# Designing a minibinder against a beta-ketoacyl synthase-like protein

The target is a beta-ketoacyl synthase-like N-terminal domain-containing protein from Gammaproteobacteria.

Target sequence: MSAALHLEDWRAWSANSMSCAGDSRYDISASPSPSKLPAMLRRRLDGAGRATCEILSALDPDANYPLIHASRHGDATHTLNMLEALAQGDPVSPARFSMSVHNAVLGVHSIAARHYRPMQALGACGHELDALLCEAQGYLMEGHAAVVVVFSEGSVPSAYRGHTQSPEGPCAVGLRLSWGAGKKLVASDIPHPAYPTPLDVIAWLNSEIPHLDGYRRWQLEAG

Starting binder sequence: GYELVEAMFIYFPESGSVEESFRKLNELNSEAAEIMAKPDWEKYKLEVEKTDEGFNVRIYKEV

Co-folded model of the target and the binder:
């Protein structure tokens, strides 16, 4: 079967969302996490992480779809703080380290939403949107009705800011994807790949730019 | 005793390549996740040393 990926719906957040406050899909502000979350996991979430959880709840309210999360810098602030603490304390197992930093956002969401479908975190060194869309197609080929993906960026440590390709502030954008509902996603090859941030994706989805260049060029068509 | 399995260095911004340092952070998280899936994961430990230029990160396996 030859099917095309479609964007059913999207939600977004950014720390500086005032300029785009007219669209209810954009500016899902970081809301309080449910108070029943384990304190250790709740402490792992910054504004972008909390926004990611809210976006996932909005796009998958019945906790029924595979979820994929990508971030270019991951949870760099928490990871670097953890390295600082370990440098001053006792050694820890790599497994315990991984449990402390890996998949925290999706783990927190799974508990809060009772989400038991597949969940995947990935990194792609600048091609995060392309990777998310590719992985989503894989789940749809397995027969899932839709997939929700989120591309987010939290704060980069202040000592590193200005030395990396990062957005001006924390942000997140989520997409619900399927084979046939919503606007068709069309990809084309480009000679010079770019490294879009979640803010670039938001600008594209909010119709501020007509297409998004990543590893490939992405456009939305009405049909 | 312990045998060194992996070593990496994560520079501070003023001392080295920040892009390589983030790449190394991703490698660390990936390798830690792989070790967590191993049946003998309990034999591994991660040690971190802060230096003037950044973090030395070492993973050891009990032998």
């Amino acid at each position: 079967m030859s099917a095309a990926l479609h964007l059913e719906d999207w939600r977004a957040w950014s720390a500086n969302s005032m300029s785009c406050a007219g669209d209810s899909r954009y500016d899902i502000s970081a809301s309080p996490s449910p108070s029943k979350l384990p304190a250790m996991l709740r402490r792992r979430l910054d504004g972008a992480g909390r926004a990611t959880c809210e976006i996932l709840s909005a796009l998958d309210p019945d906790a029924n779809y595979p979820l994929i999360h990508a971030s270019r810098h991951g949870d760099a602030t928490h990871t670097l703080n953890m390295l600082e603490a370990l440098a001053q304390g006792d050694p820890v197992s790599p497994a315990r380290f991984s449990m402390s930093v890996h998949n925290a956002v999706l783990g927190v969401h799974s508990i809060a939403a009772r989400h038991y479908r597949p969940m995947q975190a990935l990194g792609a060194c600048g091609h995060e949107l392309d990777a998310l869309l590719c992985e989503a197609q894989g789940y749809l080929m397995e027969g899932h009705a839709a997939v929700v993906v989120v591309f987010s960026e939290g704060s980069v440590p202040s000592a590193y800011r200005g030395h990396t390709q990062s957005p001006e502030g924390p942000c997140a954008v989520g997409l619900r994807l399927s084979w046939g509902a919503g606007k068709k996603l069309v990809a084309s090859d480009i000679p010079h790949p770019a490294y879009p941030t979640p803010l670039d994706v938001i600008a594209w989805l909010n119709s501020e730019i007509p297409h998004l260049d990543g590893y490939r060029r992405w456009q939305l068509e009405a049909g | 005793g312990y045998e060194l399995v992996e070593a990496m260095f994560i520079y501070f911004p003023e001392s080295g390549s920040v892009e390589e340092s983030f790449r190394k952070l991703n490698e660390l998280n990936s390798e830690a996740a792989e070790i967590m899936a191993k049946p003998d994961w309990e034999k591994y430990k991660l040690e971190v040393e802060k230096t003037d230029e950044g973090f030395n990160v070492r993973i050891y396996k009990e032998v």

All structures and binding outcomes here are computed, not measured.

## The first helix and the neighbouring strands

What does Y11R+F22L+F55Y do to the starting binder? It is predicted to be tolerated, but only improvements are carried forward, so the starting binder remains the parent sequence. In helix 1, the smaller L22 keeps target H73 and Y160 but loses A76. On strand 3, Y55 adds a hydroxyl and hydrogen-bonds to target E84, while position 11 on strand 1 still only grazes the target.

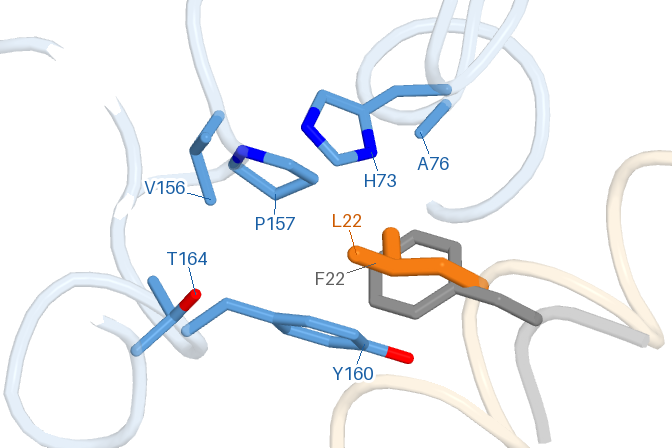
F22L near target H73, A76 and Y160, with the old side chain gray, the new one orange and target residues blue. In every panel, a dashed line is a polar contact in that particular model; some don't hold up in repeat predictions, and the text doesn't count them.

How does L25W+V48F+K50H fare? It is predicted to impair binding severely. In the parent sequence, helix residue L25 rests on target L80, while on strand 2, V48 meets target L83, L86 and A87, and K50 forms a salt bridge with target E84. The variant cannot be placed reliably, so crowding and lost charge are only possible explanations.

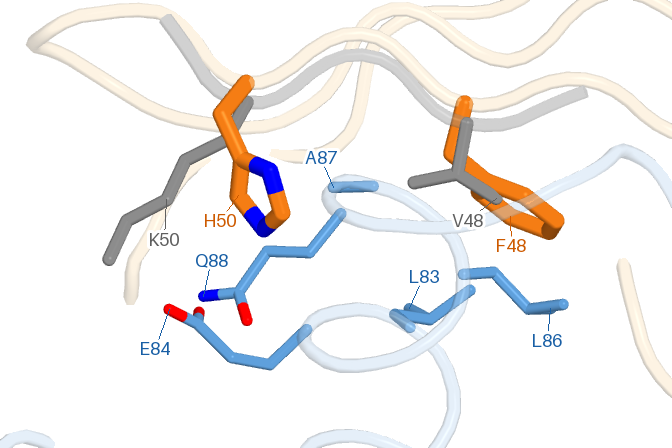
V48F+K50H laid onto the parent pose, near target L83, E84, L86 and A87.

What follows from Y11P+F55Y? Predicted binding is essentially unchanged. Proline gives up a marginal contact with target Y160, and the binder's Y55 again hydrogen-bonds to target E84 while lying against L83. Either aromatic ring seems acceptable at position 55.

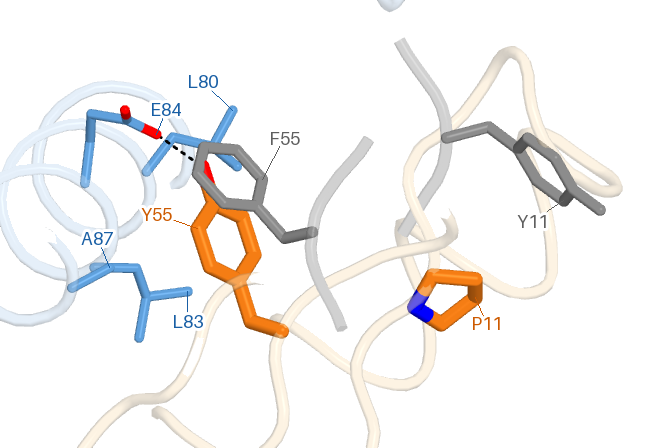
Y11P+F55Y, shown with target L80, L83, E84 and A87.

Does E19R+L46A make a difference? The pair is predicted to be tolerated. Helix position 19 has no lasting contact either way. On strand 2, alanine loses leucine's packing with target P94 and F97, along with the backbone hydrogen bond to V92. The contacts do not explain why this costs so little.

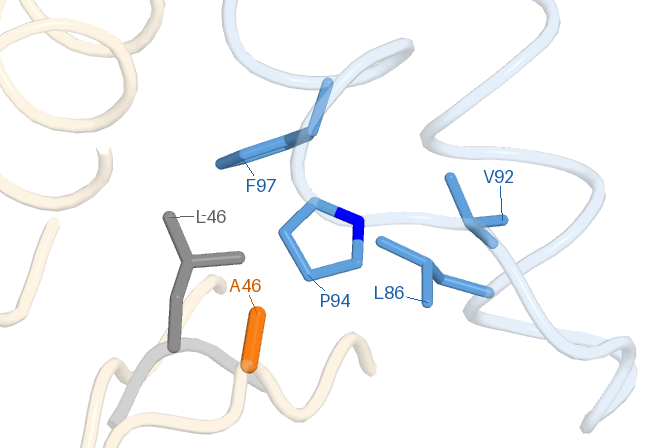
L46A beside target V92, P94 and F97.

What happens with F22Y+V48L? These changes are predicted to be very damaging, and no dependable bound structure emerges. Both enlarge buried-type side chains already touching the target, F22 at target H73, A76 and Y160, and V48 at target L83, L86 and A87. Either site may lack spare room.

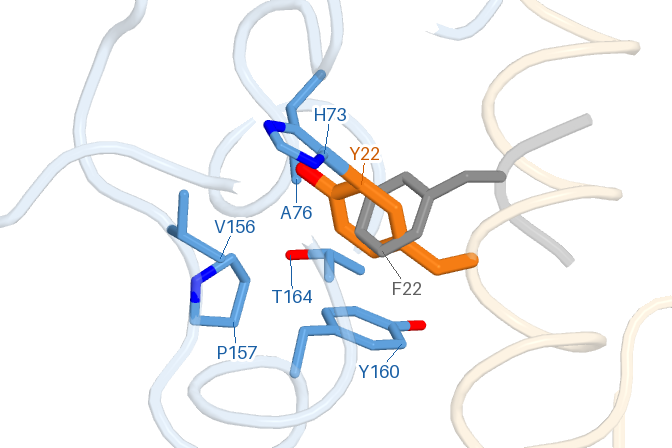
F22Y near target H73, A76 and Y160.

How does P13L+F22L compare with the parent sequence? It is predicted to impair binding greatly, leaving the binder's placement uncertain. The original loop residue P13 nestles against target A159, Y160 and H163. Since F22L is tolerated in the first trial, suspicion falls on losing proline, whose ring may hold the loop in shape.

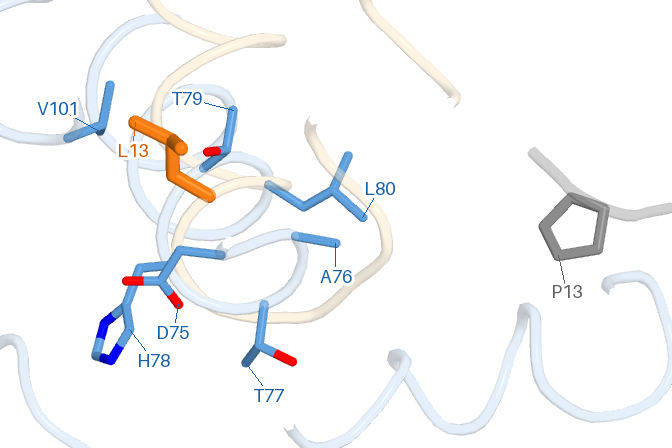
P13L laid onto the parent pose, with target A76, T79 and L80 among the residues drawn.

What comes of E47D+E49T on strand 2? The predicted effect is neutral. The shorter D47 no longer reaches target P91, and T49 skims target A87 just as glutamate does. Neither side chain appears central to the interface.

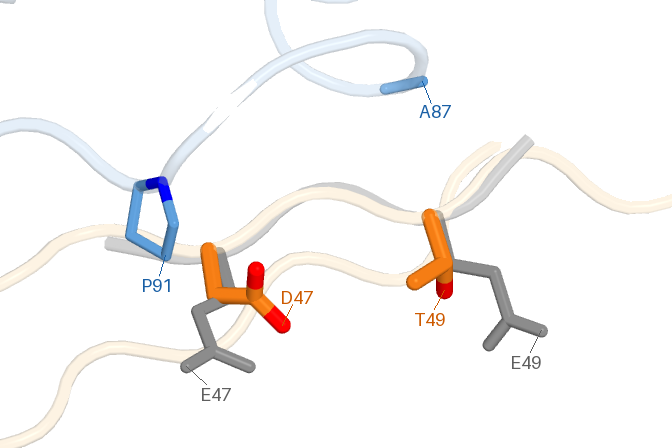
E47D+E49T beside target A87 and P91.

Does W41Y+L46I alter the picture? This pair is predicted to be tolerated. Loop residue Y41 still covers target A95, and I46 preserves both the backbone bond to target V92 and the packing with P94 and F97. Similar chemistry appears to do the same job.

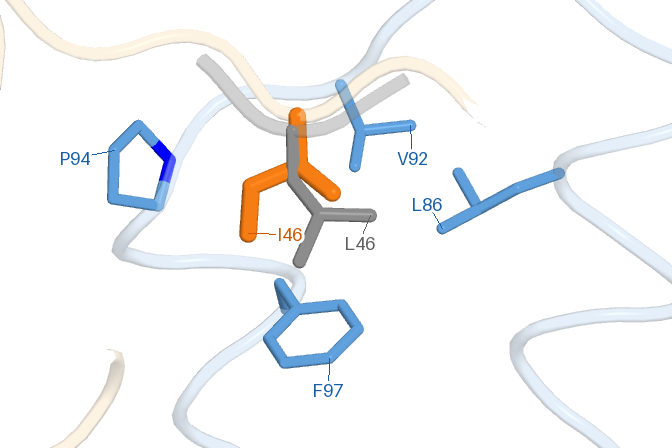
L46I near target V92, P94 and F97, with the old binder laid onto the new pose.

## The loop before helix 1 and the wider binding face

What is the effect of E14P+F22G+E47F? It is predicted to be highly advantageous, and this variant becomes the parent sequence. Whereas E14 has no stable contact, P14 lies against target Y160 and H163, with a backbone hydrogen bond to H163. G22 gives up the ring's packing, and F47 loses contact with target P91.

The binder's F12 now reaches target L80, A159 and Y160, while its P13 and V18 leave Y160. Removing a bulky ring and stiffening the loop may let this region settle differently, though the trial isolates no single change.

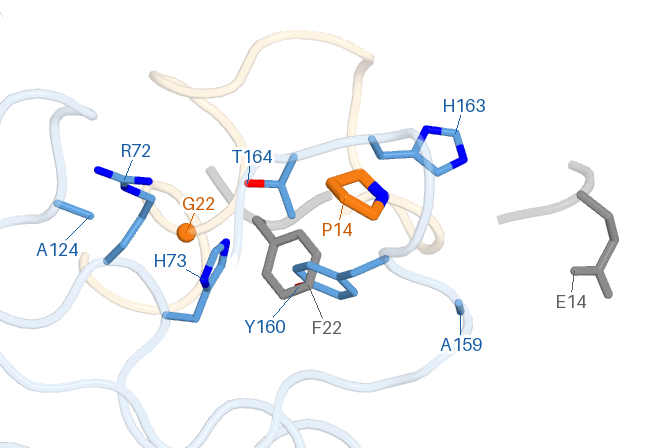
E14P+F22G near target R72, H73, Y160 and H163.

How does the new parent sequence respond to K50R+F55I+V57L? The combination is predicted to be very damaging, with no reliable placement. It alters K50's salt-bridging side chain at target E84 and removes F55's ring from target L80, L83 and E84; V57 on strand 3 has little contact to lose. Charge and hydrophobicity are preserved, so shape may matter here.

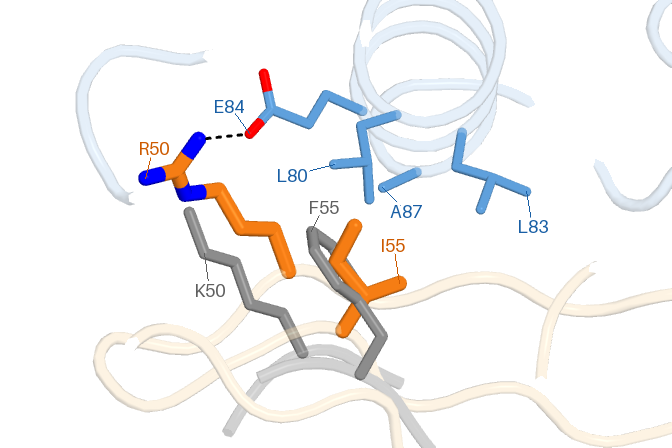
K50R+F55I beside target L80, L83 and E84.

What about S15T+N29A+M36D? It is predicted to impair binding sharply. Loop position 15 stays off the target, but in the helix, A29 retains only a trace of asparagine's contact with target V101. M36 spans target A95, S98 and M99, whereas D36 reaches only A95. A short, charged side chain probably suits this largely nonpolar patch poorly.

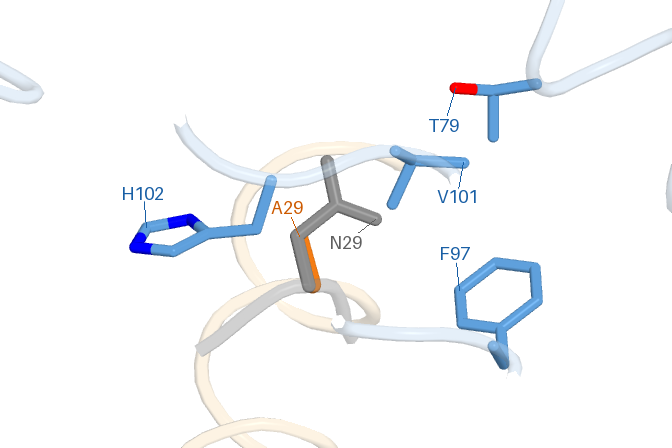
N29A near target T79, F97, V101 and H102.

Where does R23K+K50Y lead? A large loss of binding is predicted. Helix position 23 loses only a faint contact with target A124. Y50 still touches target E84 but, being uncharged, cannot form the salt bridge. That is a plausible cause, although the binder's P14 also loses its hydrogen bond to target H163.

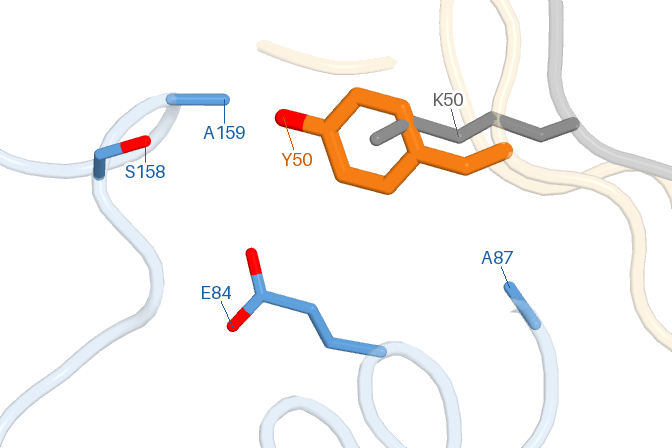
K50Y near target E84 and A87.

What does E19K+S21L do in helix 1? It is predicted to improve binding, and both changes join the parent sequence. Position 19 exchanges contacts with target C125 and Y195 for a backbone hydrogen bond to H163. Position 21 trades hydrogen bonds to target H73 and T164 for packing against H73, L80, Y160 and T164.

The binder's P13 and V18 return to target Y160 as its F12 withdraws. Leucine may fill this partly hydrophobic space better than serine, but its contribution cannot be separated from that of K19.

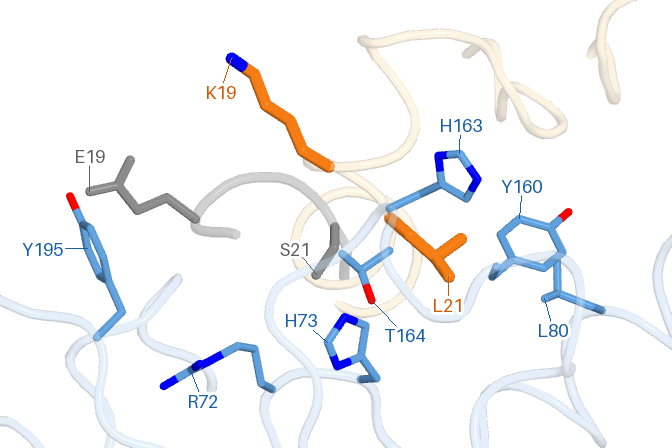
E19K+S21L among target H73, L80, Y160, H163 and T164.

## Along helix 1 and its flanking residues

How does P14D+G22P+L28Y turn out? It is predicted to be strongly damaging. D14 loses a light touch on target H163, P22 presses against target R72 and H73, and Y28 meets target T79 instead of leucine's partners, L83 and F97. Proline may distort the helix, and the lost hydrophobic packing may outweigh new backbone bonds elsewhere.

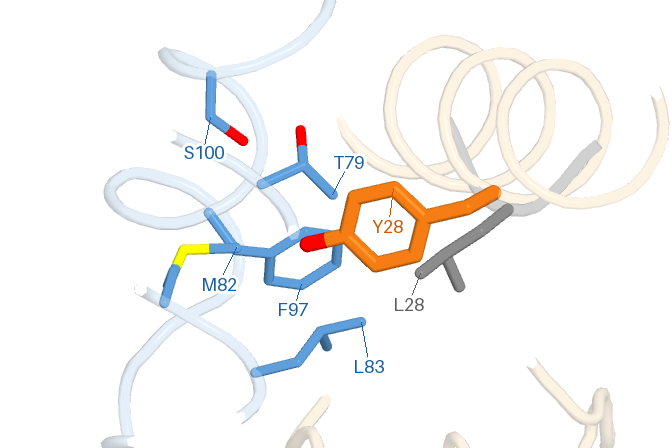
L28Y near target T79, L83 and F97.

What results from A32L+M36S, further along the helix? The pair is predicted to impair binding substantially. Both positions lose target S98, though L32 keeps target P94 and F97, and S36 keeps target A95. The binder's L28 also leaves target F97, suggesting that added bulk at position 32 may nudge the helix away.

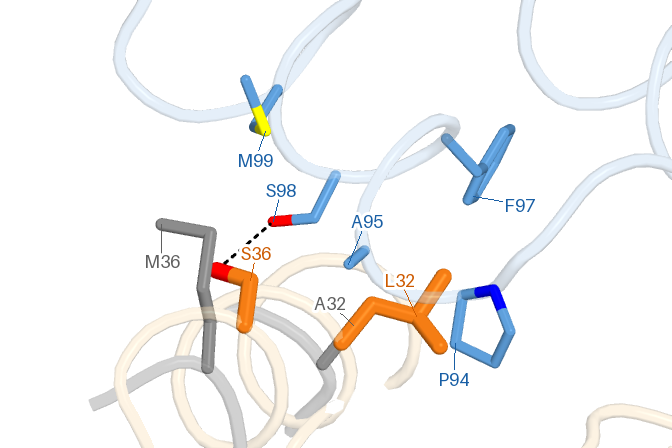
A32L+M36S beside target P94, A95, F97 and S98.

And what of Y11P+A32L? This too is predicted to be very damaging. P11 gains a backbone hydrogen bond to target Y160, but L32 again loses target S98. Because Y11P is tolerated in an earlier parent sequence, A32L is the likelier cause.

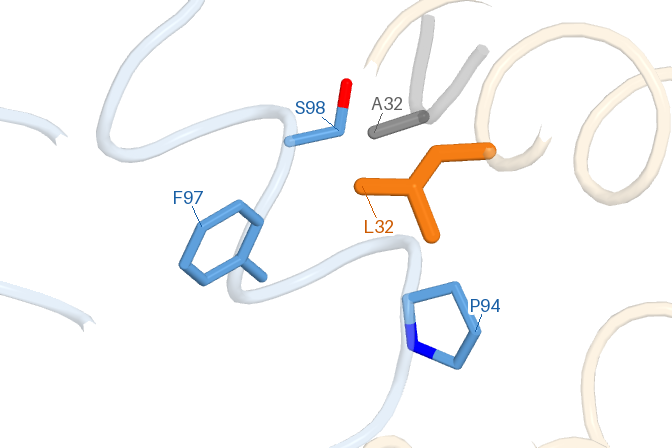
A32L against target P94, F97 and S98.

How does P13L+K19E+A33V perform? Predicted binding falls steeply. L13 keeps target Y160 and H163 but loses A159, E19 lacks the backbone bond to target H163, and helix position 33 remains peripheral. The binder's V18 also loses its packing, so the junction of loop and helix probably fits less well.

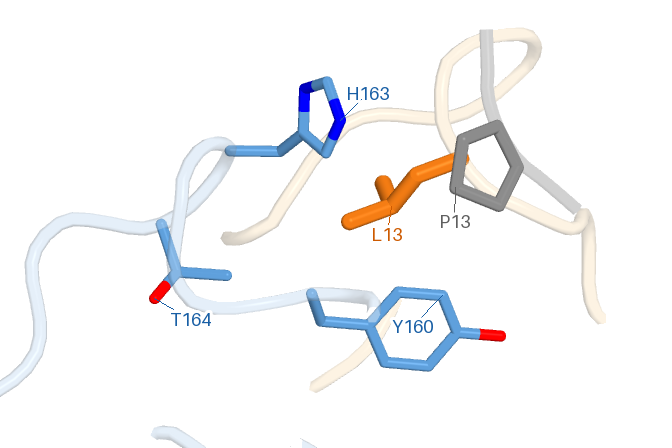
P13L near target Y160, H163 and T164, with the old binder laid onto the new pose.

What happens with G22F+A32L+L46I? It is predicted to impair binding severely, and the binder shifts on the target. F22 regains target H73 and A76, but L32 keeps only target F97, and I46 lacks the backbone bond to target V92. With L46I tolerated earlier, the two enlarged helix residues are the more plausible source of the shift.

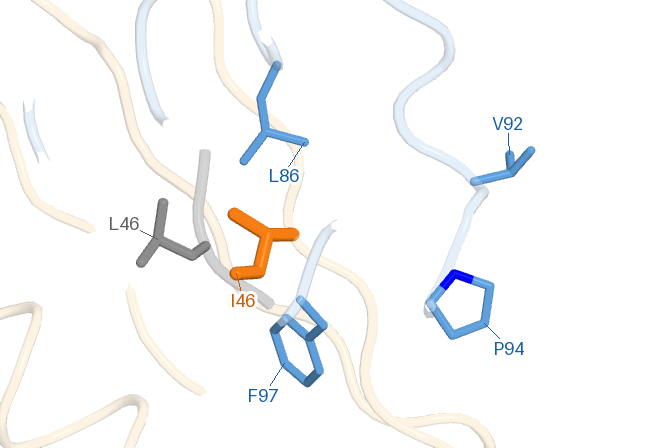
L46I near target V92, P94 and F97.

## What the target wants from a binder

The best design carries E14P+E19K+S21L+F22G+E47F and is predicted to bind far better than the starting binder, with a confidently modelled interface.

Final binder sequence: GYELVEAMFIYFPPSGSVKELGRKLNELNSEAAEIMAKPDWEKYKLFVEKTDEGFNVRIYKEV

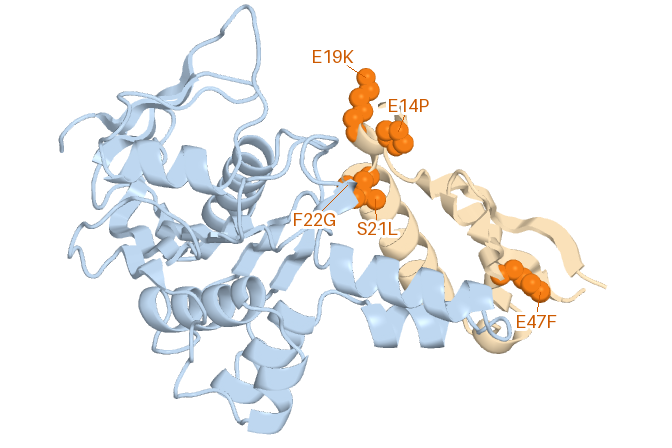
The final complex, with the target pale blue, the binder pale orange and side chains that differ from the start as orange spheres.

Around target H73, Y160 and H163, the predictions favor binder prolines at 13 and 14, hydrophobic V18 and L21, a backbone bond from K19, and glycine at 22. The advantageous changes arrive in groups, so their individual worth is uncertain. Around target P94 to S98, the favored helix has leucine at 28, a small alanine at 32 and a long, nonpolar methionine at 36. Facing target L80 to A87, the favored strands offer a compact V48, an aromatic ring at 55 and K50 to pair with target E84.

Binder positions 11, 41, 46, 47 and 49 appear more forgiving, at least in the starting sequence. The predictions argue against leucine at 13 or 32, extra bulk at 48, short polar residues at 36 and replacing K50, although each is tested only alongside other changes.